Shaping a minibinder against a glutathione S-transferase

A protein surface that mixes greasy side chains with polar and charged ones poses a chemical problem: a partner must cover the nonpolar patches without leaving buried polar groups unpaired. The site considered here, on a glutathione S-transferase from Burkholderiaceae, is such a surface, with leucines, valines and methionines lying among arginines, histidines and exposed backbone.

Target sequence: MKLVGPWLSGYTRRVGVTLNLLNIPFEHLPYHAYRQPERVAAFSPMKRVPALQLDDGQVLIDSGAIVDYLDSLVPAEQRLMPAGGPERVRAMQLVSYAAACYDKLARYCDELMLRPESHRLPHLQAGYLEQMQAGFGILNDAHAEPWLLGARISQADIMTVIAFQSAAVVMPHAITGDAFPRLARLAQHAMQSTAFSSTVPDLSDLQASGLVGTNGGA

Starting binder sequence: MDIEELAEEVERIIREKKEEAENGDDDDDDPEFDIELVLGLGYMAEGYQATGNKEELEKLLNFLRS

Structure prediction before any mutation:
């Protein structure tokens, strides 16, 4: 399988962590949707990441659909979502809060990256932060140790750790371990696993994504 | 430098670059690092510190100073 997208994409990282936890081998292609649109378009006509190319050449898009498919490849006891009933509804709702936080973070980052300062909308940025803080508050209160649902890791943990770590980097004054201490412990616990820590980008990943120039400062 | 001192120095430089990138206006020609790169470097720093990866923190510091 080939996973297309940089580790900076939280939804790409979600798929990468899922593949690692399910012990599914893959090649990582850290192509950037905005900086390298033609490379991404070779896999996904919508120029979106993540894209997962299967061994038969079929390409799956949307991280939610991708991770649902990946669960179907393993026995039920290894899956990262409960099979059904109230437990599955709870897991899906926690995933939804975490994904909503990440979506608001992405809109906040769009204001920083894509708008000149004079064209930014401070009211929208404040609204995005308020929604993130509400969502992270719900997730922080739901944490049952060591994982959000208790003894077993799920997609709720994966998406929450990624969203929280991303928000803490972007907004270190507002999204903090002091404000969300259970989420900070969750992230620390998750990072003890190579499933999560191996999805931290390195300089060569950033260079392959077009974020770093290739000038030879030898 | 120990890993704690490395992480502190890396974070200090990244914070400096982040402020430069965030405080640009329409007339700013070119901050040294764009905001997306700075955030990527912040991710690296946080991850390397969390995993005790001193070697990668040293490479990151060298990159930031180059």
């Amino acid at each position: 399988m080939k996973l297309v997208g940089p580790w900076l994409s939280g939804y790409t990282r979600r798929v990468g962590v899922t593949l690692n936890l399910l012990n599914i081998p893959f090649e990582h292609l850290p192509y950037h949707a905005y900086r390298q649109p033609e490379r991404v378009a070779a896999f996904s006509p919508m120029k979106r990441v993540p894209a997962l190319q299967l061994d038969d050449g079929q390409v799956l898009i949307d991280s939610g659909a991708i991770v649902d498919y990946l669960d179907s490849l393993v026995p039920a006891e290894q899956r990262l979502m409960p099979a059904g009933g109230p437990e599955r509804v709870r897991a899906m709702q926690l995933v939804s809060y975490a994904a909503a936080c990440y979506d608001k973070l992405a809109r906040y980052c769009d204001e920083l990256m894509l708008r000149p300062e004079s064209h930014r909308l401070p009211h929208l940025q404040a609204g995005y932060l308020e929604q993130m803080q509400a969502g992270f508050g719900i997730l922080n209160d739901a944490h049952a140790e060591p994982w959000l649902l208790g003894a077993r890791i799920s997609q709720a943990d994966i998406m929450t750790v990624i969203a929280f770590q991303s928000a803490a980097v972007v907004m270190p004054h507002a999204i903090t371990g002091d404000a969300f201490p259970r989420l900070a412990r969750l992230a620390q616990h998750a990072m003890q696993s190579t499933a999560f820590s191996s999805t931290v980008p390195d300089l060569s990943d950033l260079q392959a994504s077009g974020l770093v120039g290739t000038n030879g400062g030898a | 430098m120990d890993i704690e001192e490395l992480a502190e120095e890396v974070e200090r430089i990244i914070r400096e670059k982040k402020e430069e990138a965030e405080n640009g206006d329409d007339d700013d020609d070119d901050p040294e690092f764009d905001i997306e790169l700075v955030l990527g470097l912040g991710y690296m720093a946080e991850g390397y510190q969390a995993t005790g990866n001193k070697e990668e923190l040293e490479k990151l510091l060298n990159f930031l100073r180059s």

All structures are computed, and the effect of each change on binding is judged from a model of the interface, with nothing measured in the laboratory.

The 66-residue binder has three helices and makes most of its contacts through the second. There, its Ile35 rests on the target's Leu112 and Met113, Tyr43 on Leu8 and Ser166, and Met44 on Pro201, Asp202, Leu203 and Leu206. Each round applies mutations to the template, the best design so far, and is compared with it. Mutations always refer to the binder.

Round 1 combines K18S and M44I, and predicted binding is weaker. In the first helix, Ser18 keeps the lysine's hydrogen bond to the backbone of the target's Val170, adding one to Val169 and packing on Pro172. Ile44 touches the same residues as the methionine. These contacts do not explain the decline, and the template stays.

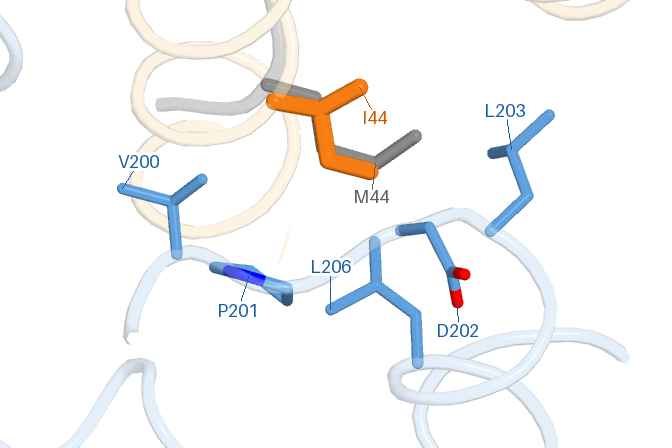
M44I beside target residues Pro201, Asp202, Leu203 and Leu206, with the old side chain gray, the new one orange and the target blue. Only one of the repeated predictions is pictured each time, with dashes for its possible hydrogen bonds; the text goes by what most predictions agree on, which may be fewer bonds.

Y43T and K59E, in round 2, are predicted to be severely damaging. The model cannot place this variant reliably. The binder's Tyr43 had packed on Leu8 and hydrogen-bonded to Ser166, while Lys59 in the third helix had no lasting contact. Threonine may be too short to replace the ring, although the charge reversal could also contribute.

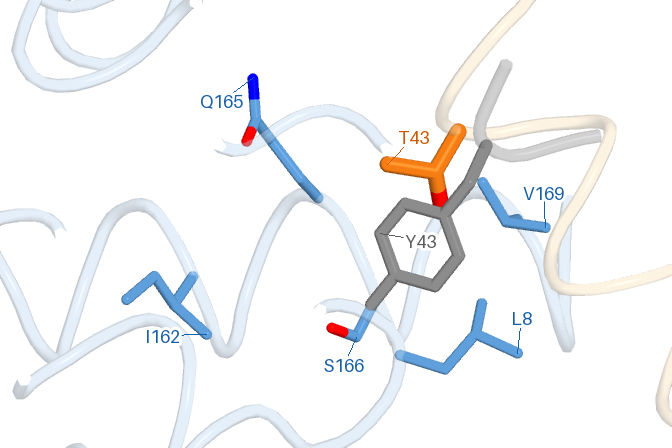
Y43T laid onto the template's pose, near target residues Leu8, Ser166 and Val169.

With E22W and A50L in round 3, the design ranks far lower. Again, no dependable binding arrangement emerges. The binder's Glu22 had bonded through its backbone to the target's Arg120, and Ala50 had sat against Met191. Either larger replacement might crowd the interface.

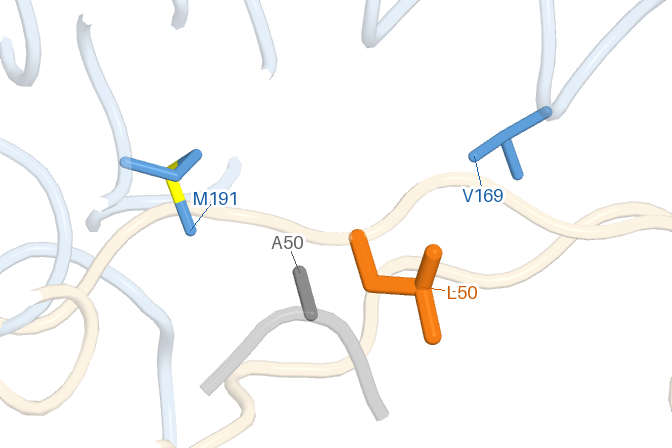
A50L laid onto the template's pose, near target residues Val169 and Met191.

Round 4 tries L37M and F63I, and predicted binding is sharply reduced. Met37 in the second helix still meets the target's Leu211, and Ile63 in the third still meets Leu203, but both lose Val212. The binder's Tyr43 gains a hydrogen bond to the backbone of Ile162. Such modest changes leave the size of the drop unexplained.

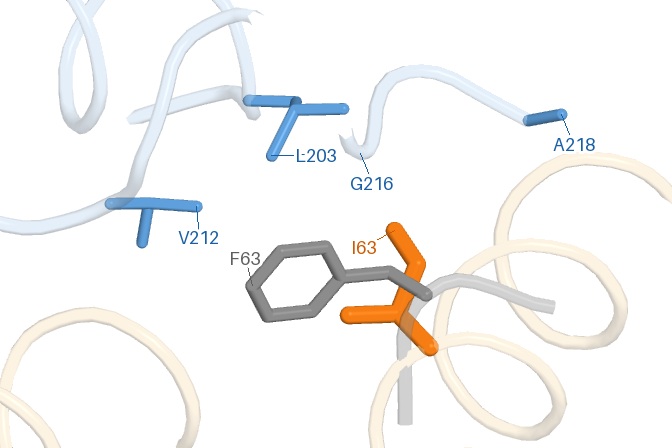
F63I with target residues Leu203 and Val212.

In round 5, E36M and F63Y make predicted binding stronger. Glu36 had a hydrogen bond to the target's His32 and a salt bridge with Arg35, while also lying against Met113 and Leu211. Met36 trades those polar bonds for packing on Tyr34, Arg35 and Met113, perhaps avoiding the cost of partly burying a charge. Tyr63 keeps Leu203 but loses Val212, and the binder's Tyr48 now reaches Val200. Neither mutation can be credited alone, and both enter the template.

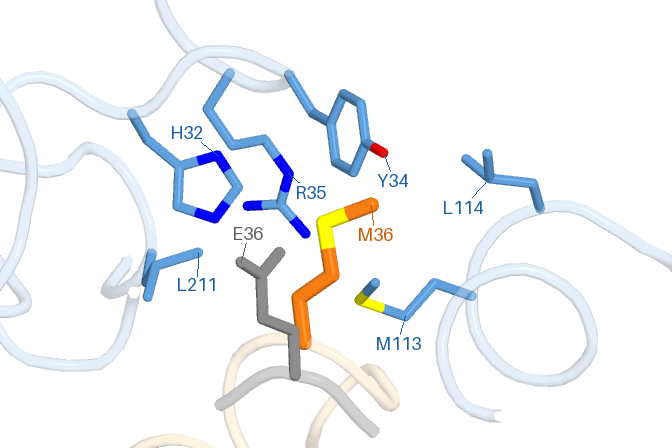
E36M among target residues His32, Tyr34, Arg35, Met113 and Leu211.

The round 6 pair, E32H and G47F, ranks much lower. Loop position 32 makes no stable contact either way. Gly47 had only grazed the target's Met191 and Val200, and Phe47 packs on both and on Ser197. However, the binder shifts, with Met36 losing Tyr34 and Arg35 and Leu37 losing Leu211. The ring probably needs more room than this spot offers.

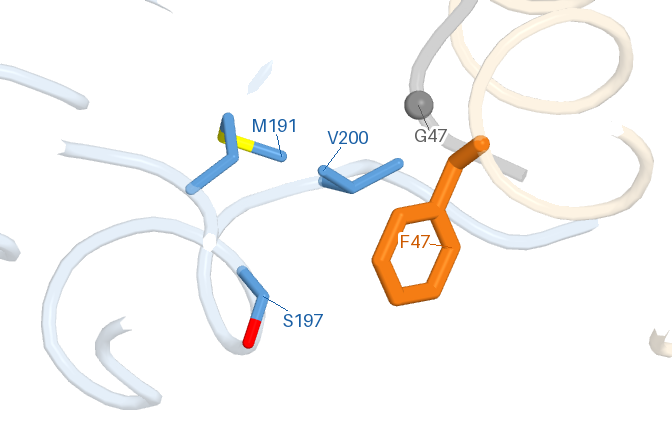
G47F with target residues Met191, Ser197 and Val200.

Predicted binding is reduced by N23S and L39Q in round 7. Ser23 gives up a marginal contact with the target's Glu117, and Gln39 loses the leucine's packing on Met113. The binder moves, gaining contacts through Tyr43 and Tyr48 but losing its packing on Leu112 and the salt bridge from its Asp34 to Arg35. A polar amide may suit this nonpolar neighborhood poorly.

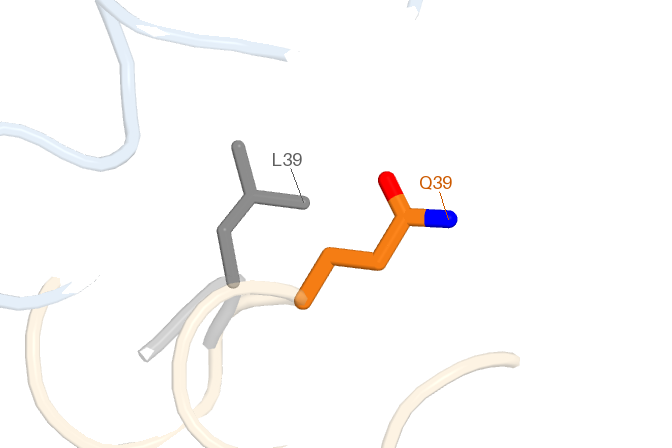
L39Q, with the old binder laid onto the new pose and no target residue close enough to draw.

Round 8 introduces D28W and Y43F, and predicted binding is essentially unchanged. Loop position 28 stays clear of the target. Tyr43 had packed on Leu8, Ser166, Val169 and Pro201, whereas Phe43 meets Arg13 and Pro201. The hydroxyl appears dispensable, but the template stays as it is.

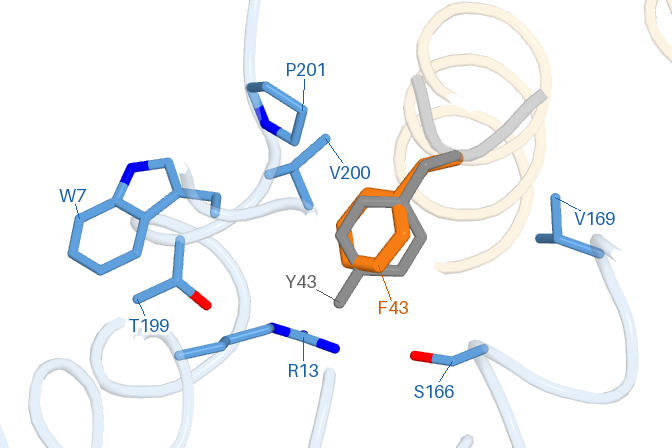
Y43F near target residues Arg13, Ser166, Val169 and Pro201.

For F33E and I35F, in round 9, predicted binding is weaker. Glu33, at a previously unengaged loop position, forms a salt bridge with the target's Arg35, and Phe35 adds Cys109 to the isoleucine's partners. Yet the binder's Asp34 loses its own bridge to Arg35, while Leu37 and Leu41 lose Leu211 and Leu206. The new contacts seem to come at the expense of old ones.

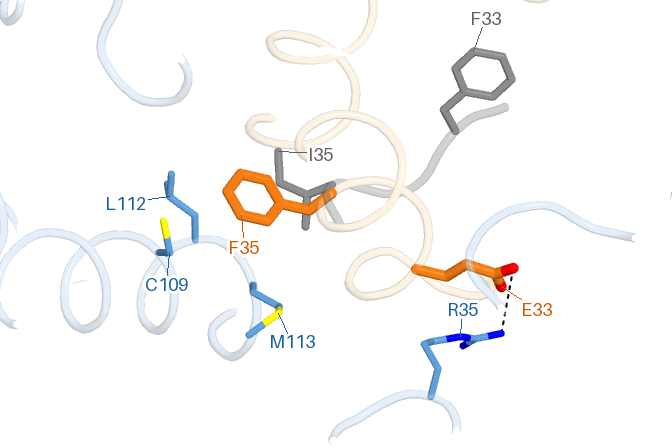
I35F and F33E with target residues Arg35, Cys109, Leu112 and Met113.

Round 10 pairs Y43F with E46Q, which is predicted to be advantageous. Phe43 retains all the tyrosine's packing partners. Glu46 had only packed on the target's Val169, and Gln46 also packs on Gln165 and hydrogen-bonds to its backbone. An amide can donate a hydrogen bond, which a charged carboxylate cannot. Since Y43F was neutral alongside D28W, the glutamine is the likelier source of the gain, though it is not tested alone. Both mutations join the template.

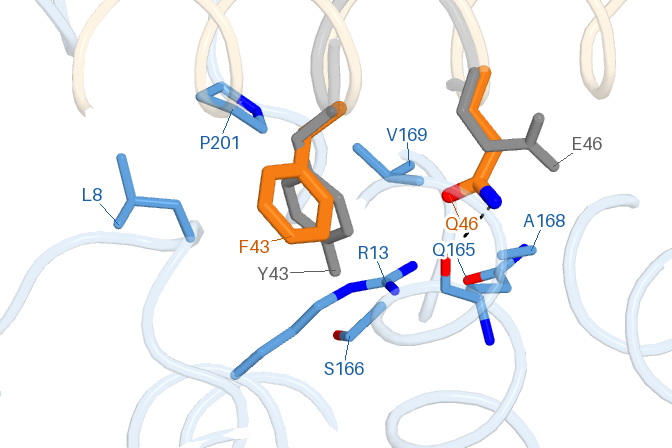
Y43F and E46Q with target residues Leu8, Gln165, Ser166, Val169 and Pro201.

D34E and F43E rank lower in round 11. Glu34 fails to keep the aspartate's salt bridge with the target's Arg35. Glu43 hydrogen-bonds to Ser166 and still touches Leu8 and Val169, but loses Pro201. Both the broken bridge and a charge among nonpolar neighbors are plausible costs.

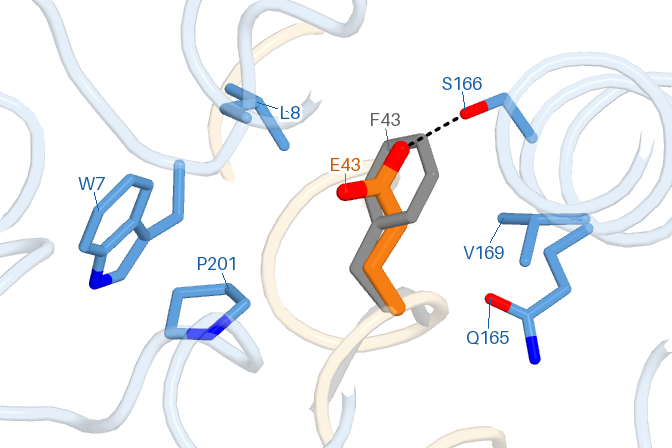
F43E with target residues Leu8, Ser166, Val169 and Pro201.

After I35Q and L39V in round 12, predicted binding is far weaker. The binder adopts a different orientation, with Gln35 against the target's His173 instead of Leu112 and Met113, and Val39 missing the leucine's contact with Val170. Reducing the nonpolar surface here may undo an anchor for the second helix.

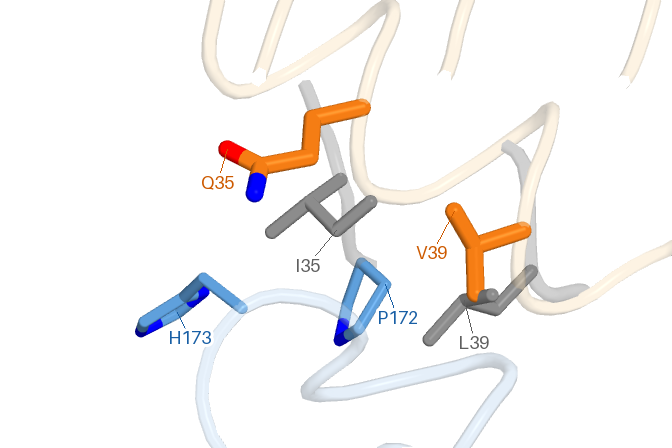
I35Q and L39V near target residues Pro172 and His173, with the old binder laid onto the new pose.

Round 13 brings M36Q and L37F, predicted to be highly damaging. This binder also docks differently. Gln36 leaves the methionine's partners for the target's Pro172 and His173, and Phe37 meets Val212 instead of Leu211. Added polarity at one position or bulk at the other could be responsible.

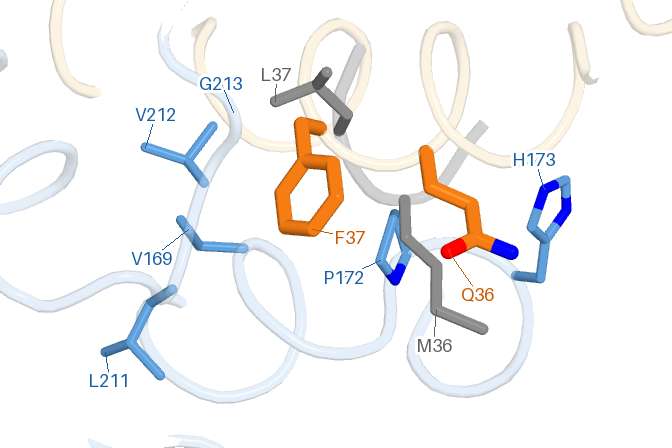
M36Q and L37F near target residues Pro172, His173, Leu211 and Val212, with the old binder laid onto the new pose.

N23Y and M36L are predicted to be tolerated in round 14. Tyr23 packs on the target's Glu117, which the asparagine only brushed. Leu36 keeps Arg35, Met113 and Leu211, exchanging Tyr34 for His32. Another aliphatic side chain apparently serves here, but with no gain the template is retained.

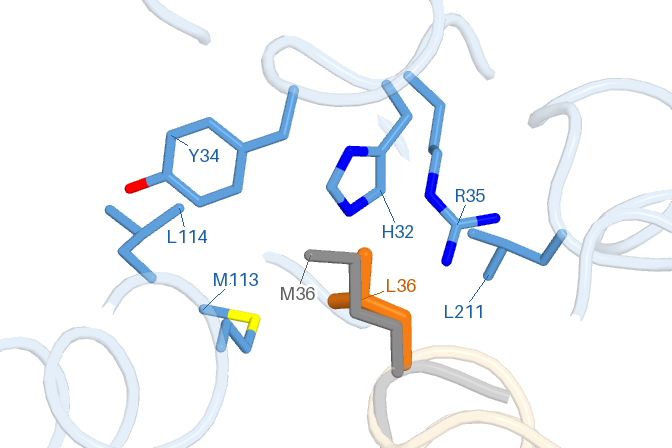
M36L with target residues His32, Tyr34, Arg35, Met113 and Leu211.

Predicted binding holds about level with I35F and L37M in round 15. Phe35 covers the target's Leu112 and Met113 as the isoleucine did, and Met37 moves from Leu211 to Val212. Neither is adopted, but their earlier poor showings may owe more to their partners, F33E and F63I.

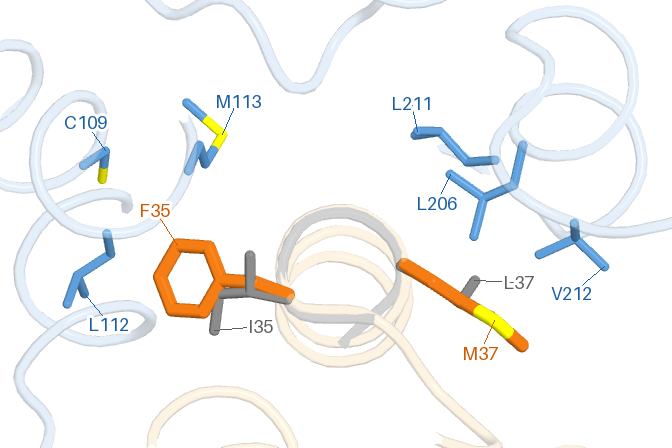
I35F and L37M with target residues Leu112, Met113, Leu211 and Val212.

In round 16, M44V and Y63F rank alongside the template without replacing it. Val44 keeps the target's Pro201, Asp202 and Leu206 but loses Leu203, while Phe63 switches from Leu203 to Val212. The binder's Tyr48 gains packing on Asp202 and a hydrogen bond to the Leu203 backbone, which may compensate.

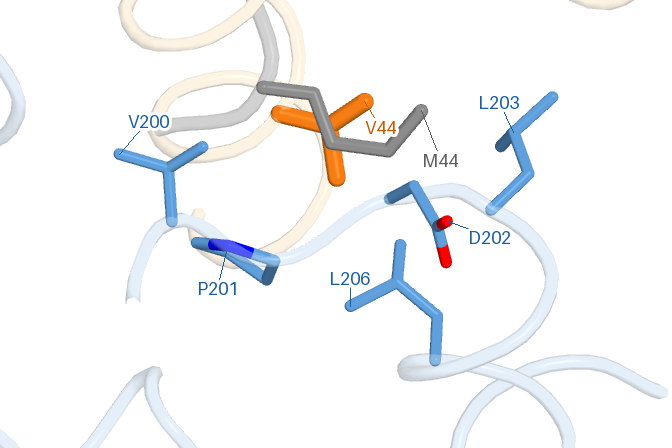
M44V with target residues Pro201, Asp202, Leu203 and Leu206.

Round 17 tests M44Q and T51N, and predicted binding is greatly reduced. Gln44 hydrogen-bonds to the backbone of the target's Pro201 and Asp202 but loses Leu203. Asn51, like the threonine, only skims the surface near Met191, and the binder's Met36 loses Arg35. Because Val44 also lacked Leu203, the cost of burying an amide is a likelier explanation than that lost contact.

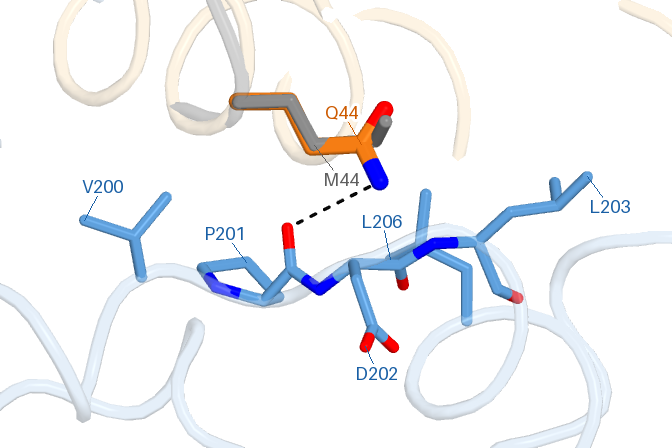
M44Q with target residues Pro201, Asp202, Leu203 and Leu206.

The best design overall comes from round 10 and carries E36M, Y43F, E46Q and F63Y. It ranks higher than the starting binder, and its interface is modelled with confidence.

Final binder sequence: MDIEELAEEVERIIREKKEEAENGDDDDDDPEFDIMLVLGLGFMAQGYQATGNKEELEKLLNYLRS

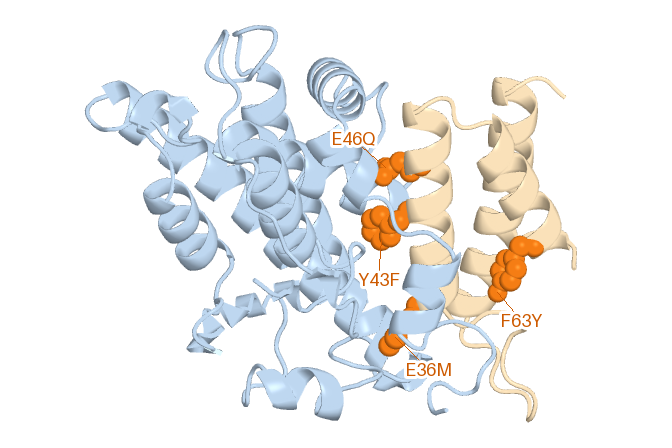
The whole final complex, with the target pale blue, the binder pale orange and the side chains that differ from the start as orange spheres.

For this target, the predictions favor a largely nonpolar face on the binder's second helix: isoleucine or phenylalanine at 35 against Leu112 and Met113, methionine or leucine at 36 beside Arg35 and Met113, the same at 37 near Leu211 and Val212, and leucine at 39 by Val170. They favor an aromatic ring at 43 near Leu8 and Pro201, methionine or valine at 44 by Leu206, and another ring at 63 near Leu203 and Val212. The preferred polar contacts are specific, with binder Gln46 reaching the Gln165 backbone and binder Asp34 pairing with Arg35.

Because mutations come in pairs, the warnings are inferences. The predictions disfavor polar replacements at 35, 36, 39, 43 and 44, even where a new hydrogen bond forms, and bulky side chains at 47 and 50, where the binder approaches the target's Met191.